The target is a DUF503 domain-containing protein.

Target sequence: MTTLSARLTFYIPYSVSLKDKRQVCRSLVEKTRNRFNVSIAEVDTQDAHKTLTLGIAVVSGDTAHAQRSLNQIIRFMEEHAEAELIDIEEGA

Starting minibinder: SETDYRPLIGFLRRVGADPENAERFRRAGLVLPFDPAADISDEEAYRAAKEKGFTLEQVEAYVRFGLEIERARRAAQ

Folding the sequences together gives this model.
Amino acid sequence: MTTLSARLTFYIPYSVSLKDKRQVCRSLVEKTRNRFNVSIAEVDTQDAHKTLTLGIAVVSGDTAHAQRSLNQIIRFMEEHAEAELIDIEEGA
Amino acid sequence: SETDYRPLIGFLRRVGADPENAERFRRAGLVLPFDPAADISDEEAYRAAKEKGFTLEQVEAYVRFGLEIERARRAAQ
């Protein structure tokens, strides 16, 4: 059994409030959960108005499958976020 | 807000670590608040920027430039 995780930080240049950020967060989390079996939550920068830090985790029977799933999820999130992906920390 | 400052400086450190990117910042007149060639941590970069009085607005301008560099490099692949 393999569990893999990543910590993704997004920059939202037009966001000026926590309300703006929450809207971006909710949309991205909902889209990602609809496509993938993934654990996802905001894990840092909760008080920041313009940066959104999300933790993701996957579990699989083998490491190769887990890594492919993680990579697919990261690509999906970067493509579908109304934000710029500025940091990826795997194994966080 | 202040909590935005740290991750944005971290981005600038990582982008500026590539000598070609660092040169692009210099040519644009955007002097990074830390030595981009130095082997420093995100925390050291953050402290350097605060010591030099970089505002969040200035950091965001640098970040926008860094994002444009990344887009240009991806488009060239």
């Amino acid at each position: 059994m393999t569990t893999l995780s990543a910590r993704l930080t997004f920059y939202i240049p037009y966001s000026v409030s926590l309300k703006d950020k929450r809207q971006v967060c909710r949309s991205l989390v909902e889209k990602t959960r609809n496509r993938f079996n993934v654990s996802i939550a905001e894990v840092d920068t909760q008080d920041a108005h313009k940066t959104l830090t999300l933790g993701i985790a996957v579990v699989s029977g083998d490491t190769a499958h887990a890594q492919r799933s993680l990579n697919q999820i990261i690509r999906f999130m970067e493509e579908h976020a109304e934000a710029e992906l500025i940091d990826i920390e795997e194994g966080a | 807000s202040e909590t935005d400052y740290r991750p944005l400086i971290g981005f600038l450190r990582r982008v500026g670590a590539d000598p070609e990117n660092a040169e692009r910042f210099r040519r644009a007149g955007l002097v990074l608040p830390f030595d981009p060639a130095a082997d420093i941590s995100d925390e050291e970069a953050y402290r350097a920027a605060k010591e030099k009085g970089f505002t969040l607005e200035q950091v965001e301008a640098y970040v926008r430039f860094g994002l444009e560099i990344e887009r240009a490099r991806r488009a060239a692949q």

All structures and outcomes here are computed predictions, and none has been measured in a laboratory.

## Variant 1: F11L

With F11L, the design is expected to be a much weaker binder than the start, our first reference. F11, in the binder's helix 1, rests against I86 on a target strand, and with leucine there is no reliable prediction of the complex. Leucine is also hydrophobic, so the ring's size or flat shape probably matters.

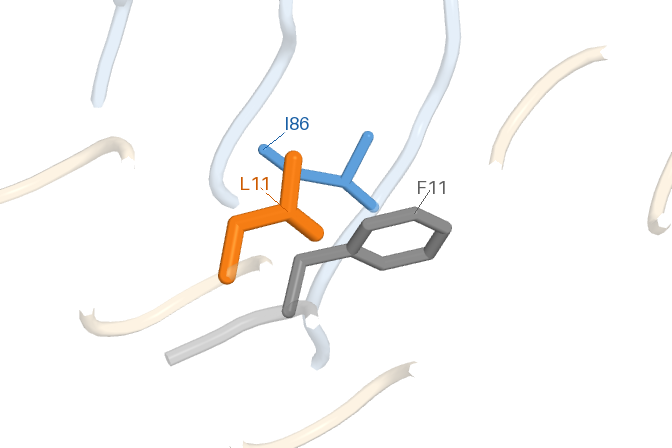
F11L beside target I86, with the old side chain gray, the new one orange and target residues blue. In every panel, a dashed line is a polar contact in that particular model; a bond that most other predictions lack is treated as absent in the text.

## Variant 2: T3S

T3S is expected to give a stronger binder and becomes the reference. In helix 1, threonine touches target loop residue A48 and hydrogen bonds to its backbone. Serine touches both D47 and A48 and bonds to D47 instead, perhaps because losing the methyl group lets the hydroxyl turn.

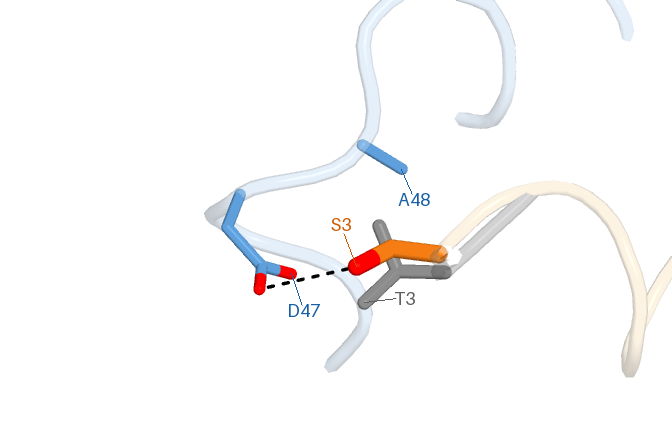
T3S with target D47 and A48.

## Variant 3: S3T, E70R

Combining S3T with E70R yields what is expected to be a stronger binder, and both carry forward. The restored threonine lies against target T45 and A48. In helix 4, E70 has no lasting partner, whereas arginine forms a salt bridge with target E84 and a hydrogen bond to the L85 backbone. Only E70R separates this design from the start, so it accounts for the gain over that sequence, plausibly by bringing positive charge to an acidic patch.

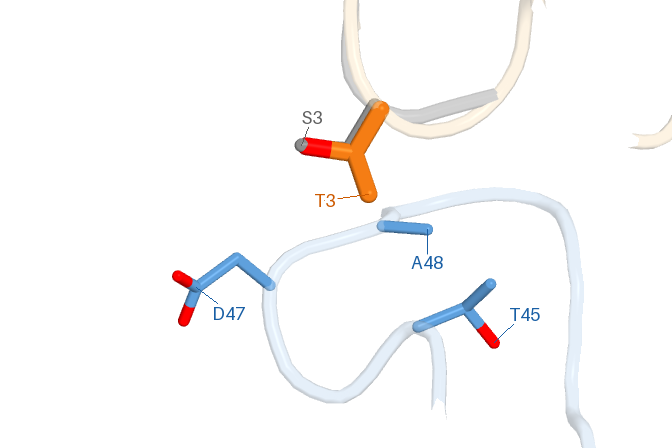
S3T with target T45, D47 and A48.

## Variant 4: D4E, L67F, R70E, R71A

A much weaker binder is expected from D4E, L67F, R70E and R71A together. In the reference, D4 of helix 1 hydrogen bonds to the target's H49, K50 and T51 backbone and the T51 side chain, while L67 of helix 4 sits against target Y11 and E84. R71 only grazes E84. The variant cannot be placed reliably, and a longer acid at 4, extra bulk at 67 or reversed charge at 70 could each contribute.

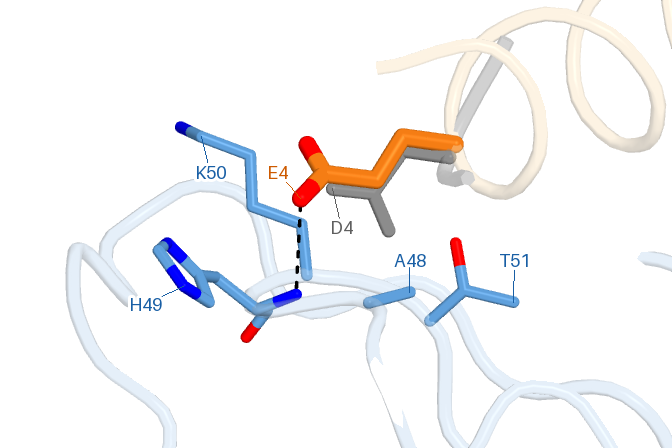
D4E with target A48, H49, K50 and T51.

## Variant 5: T3I, R70M

T3I with R70M is expected to make a weaker binder. Isoleucine still meets the target loop, at D47 and A48 rather than T45 and A48. Uncharged methionine gives up the arginine's bonds to target E84 and L85, a likely cost, though the mutations are not separated here.

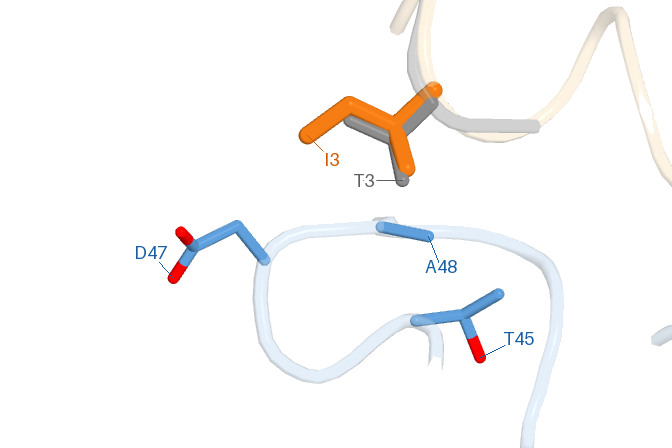
T3I with target T45, D47 and A48.

## Variant 6: I69V

The I69V variant is expected to bind about as well as the reference and is not kept. Neither side chain at this helix 4 position steadily engages the target, which may be why trimming it matters little.

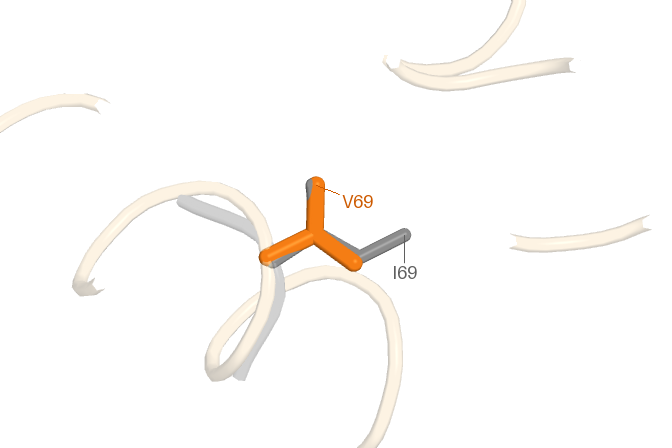
I69V, with no target residue near enough to draw.

## Variant 7: D4E, P7S, R70H, R74N

Carrying D4E, P7S, R70H and R74N, this variant is expected to be a much weaker binder. In the reference, P7 of helix 1 touches target T51, and R74 of helix 4 pairs with target E78. No dependable complex emerges. Lengthening D4 while removing positive charge at 70 and 74 may disturb both helices' contacts at once.

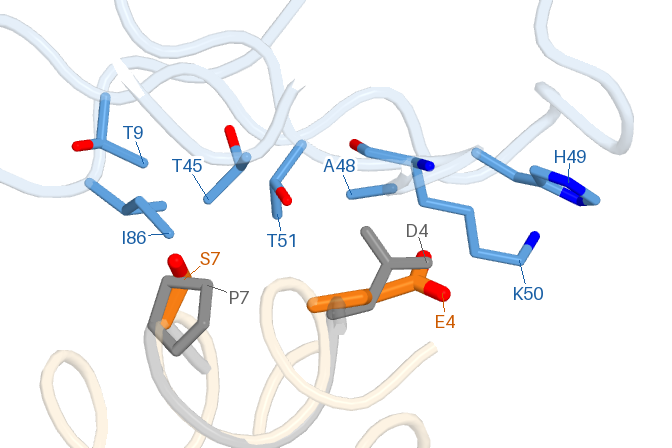
D4E and P7S laid onto the reference pose, near target A48, H49, K50 and T51.

## Variant 8: D4T, F11H, L67M, R71Y

D4T, F11H, L67M and R71Y are expected to produce a far weaker binder. The binder shifts, and T4 touches target Y11 in place of the aspartate's loop hydrogen bonds. H11 bonds to target E84 and the L85 backbone, M67 reaches target P13, Y14, A83 and E84, and Y71 brushes target A81 to A83. These new contacts apparently do not compensate for losing the original fit.

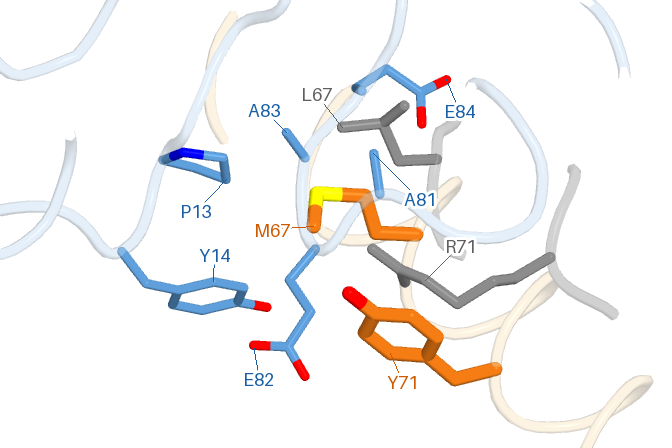
L67M and R71Y near target P13, Y14 and A81 to E84, with the old binder laid onto the new pose.

## Variant 9: E60K

E60K alone is expected to make the design a much weaker binder. E60, in helix 4, hydrogen bonds to target Y11 and forms a salt bridge with target K50. The lysine variant's placement is uncertain, but repulsion from K50 is a reasonable explanation.

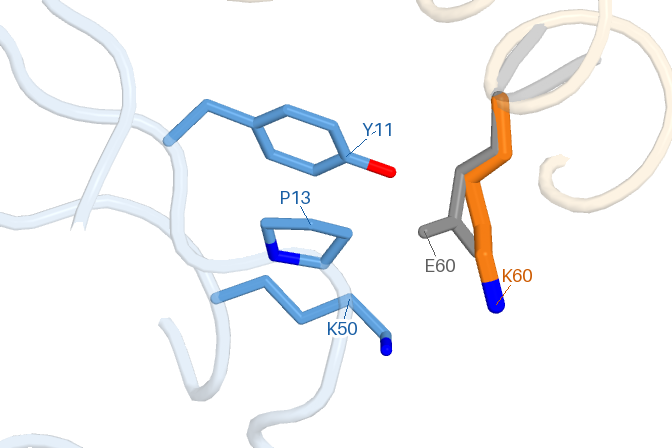
E60K laid onto the reference pose, with target Y11, P13 and K50.

## Variant 10: F11Y, L67R

From F11Y and L67R we expect a much weaker binder. The new tyrosine still touches target I86, and R67 adds a salt bridge to target E84. However, E60 stops resting against target Y11, R70 loses its bond to the target's L85 backbone, and R74 parts from target E78. A new salt bridge can thus come with losses elsewhere.

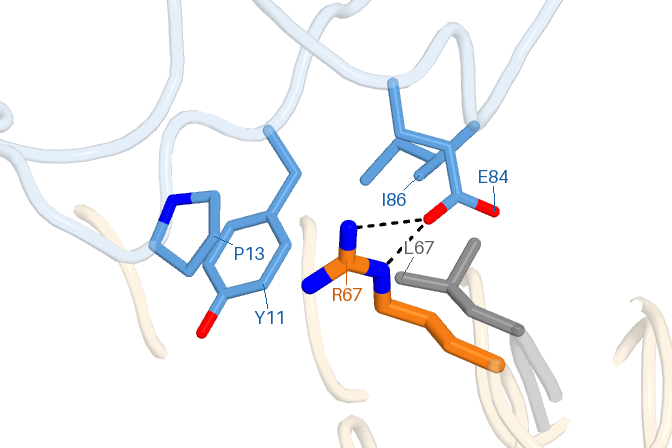
L67R with target Y11, P13, E84 and I86.

## Variant 11: S1E, R14Q, E60A, L67V

The variant with S1E, R14Q, E60A and L67V is expected to be a far weaker binder. In the reference, the terminal S1 touches target H49, and R14 of helix 1 pairs with target D87 and bonds to the I86 backbone. Neutral residues at 14 and 60 cannot form salt bridges, and valine has less reach than leucine, but without a trustworthy complex the cause stays open.

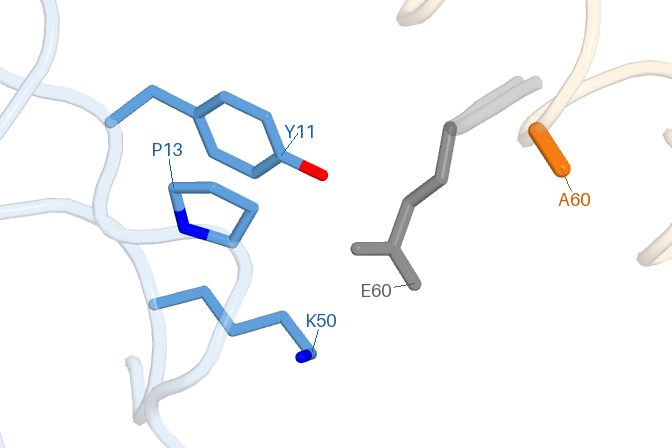
E60A laid onto the reference pose, with target Y11, P13 and K50.

## Variant 12: P7L, G16L

P7L and G16L leave expected binding essentially unchanged, so the reference stays. L7 keeps the contact with target T51 and extends to T45, while position 16 of helix 1 has no steady partner either way. R70 also gains a salt bridge to target E78, so added contacts need not improve a design.

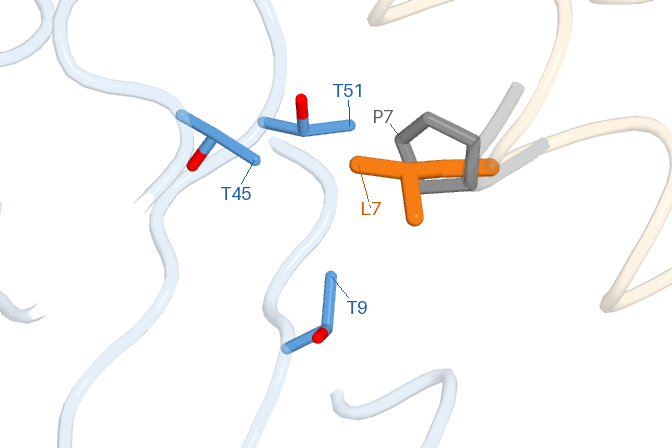
P7L with target T9, T45 and T51.

## Variant 13: R14K, E60Q

A weaker binder is expected with R14K and E60Q. K14 keeps the salt bridge to target D87 but loses the I86 backbone bond, and Q60 keeps the hydrogen bond to target Y11 but loses the K50 salt bridge. Each conservative replacement seems to do only part of the original's job.

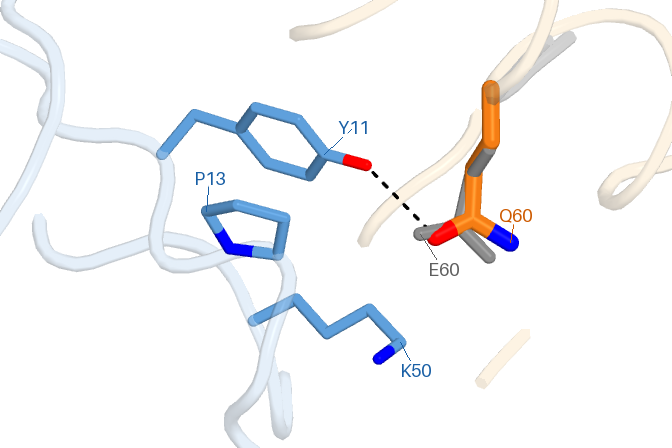
E60Q with target Y11, P13 and K50.

## Variant 14: R70L

On its own, R70L is expected to give a weaker binder. Leucine cannot reproduce the bonds to target E84 and L85 and finds no lasting contact. Although T3 regains its bond to the target's A48 backbone, the result supports a real contribution from the arginine.

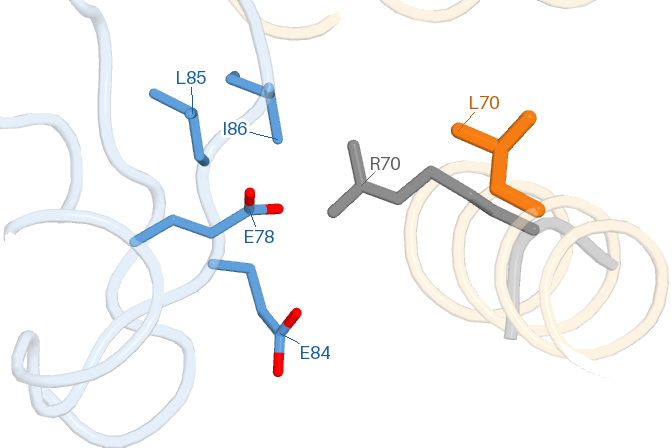
R70L with target E78, E84, L85 and I86.

## Variant 15: D4K, E60P, R64L, R74I

With D4K, E60P, R64L and R74I, the design is expected to be a much weaker binder. R64 has no steady contact to lose, but the other mutations remove the partners of the target's loop, Y11 and E78. Proline may also distort helix 4. The complex is too uncertain to distinguish these effects.

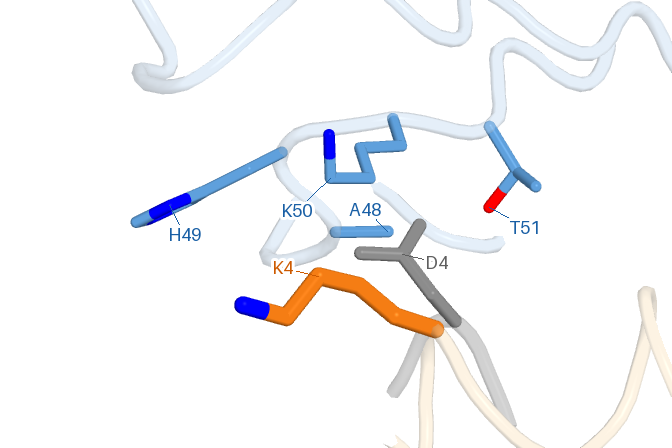
D4K laid onto the reference pose, with target A48, H49, K50 and T51.

## Variant 16: F11T, L67I

F11T plus L67I is expected to yield a far weaker binder. As the binder shifts, T11 touches target I86 and bonds to D87, while I67 leaves target Y11 and lies against E84 and I86. D4 loses its hydrogen bonds to target T51. Both new residues branch near the backbone, which may suit these helical positions poorly.

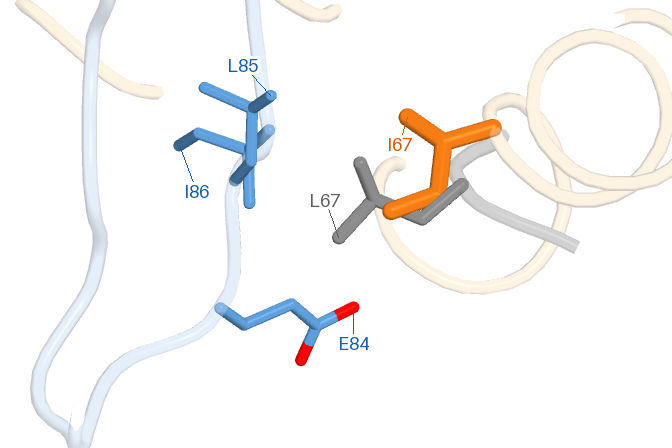
L67I near target E84, L85 and I86, with the old binder laid onto the new pose.

## Variant 17: P7A, I9M, D42E, R64Q

Together, P7A, I9M, D42E and R64Q are expected to make a stronger binder, which becomes the reference. A7 touches target T51 as proline does, Q64 skims target Y11 and P13, and positions 9 (helix 1) and 42 (helix 3) remain without steady contacts. L8 loses touch with target T51, and R70 gains the E78 salt bridge also seen in variant 12. The contacts do not clearly explain the gain. Alanine may steady helix 1, but no mutation is isolated.

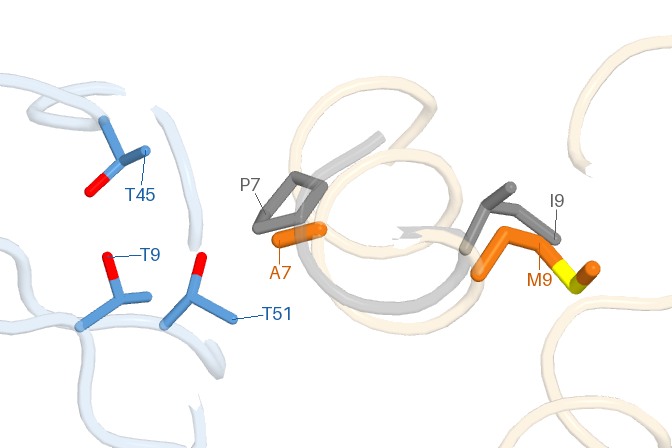
P7A and I9M with target T9, T45 and T51.

## Variant 18: F11Q, R70V

After F11Q and R70V, a much weaker binder is expected. Glutamine still touches target I86 but lacks a broad hydrophobic face, and valine forfeits the bonds to target E78, E84 and L85. A new hydrogen bond from Q64 to target Y11 appears insufficient to offset this.

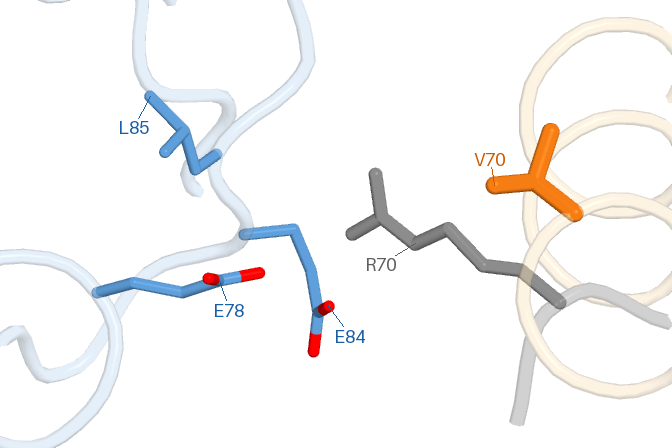
R70V with target E78, E84 and L85.

## What the predictions favor

The best design is variant 17, expected to be a much stronger binder than the start. It carries P7A, I9M, D42E, R64Q and E70R, and its interface is predicted with confidence.

Final sequence: SETDYRALMGFLRRVGADPENAERFRRAGLVLPFDPAADISEEEAYRAAKEKGFTLEQVEAYVQFGLEIRRARRAAQ

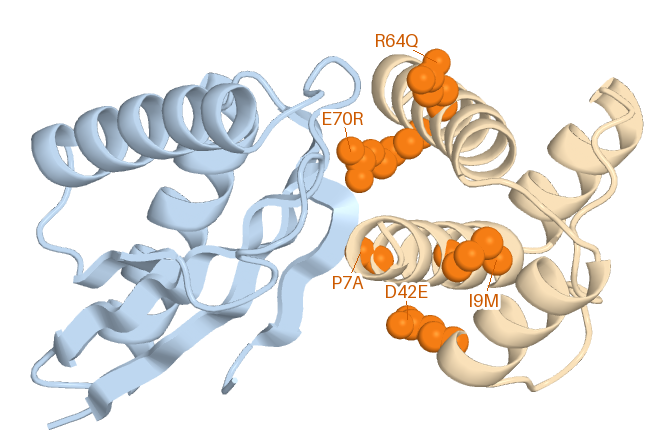
The final complex, with the target pale blue, the binder pale orange and side chains that differ from the start as orange spheres.

Helices 1 and 4 carry the interface. Single mutations give the clearest preferences: phenylalanine at 11 against target I86, glutamate at 60 facing target Y11 and K50, and arginine at 70 reaching target E78, E84 and the L85 backbone.

On the less direct evidence of combined mutations, the predictions favor a short aspartate at 4 for the target's H49 to T51 backbone, leucine at 67 against target Y11, and arginines at 14 and 74 for target D87 and E78. Small hydroxyl side chains suit position 3, and position 7 accepts several nonpolar ones beside target T51.

The predictions argue against replacing F11, placing positive charge at 60, removing it at 70, or trading the D4 hydrogen bonds for new contacts in a shifted pose.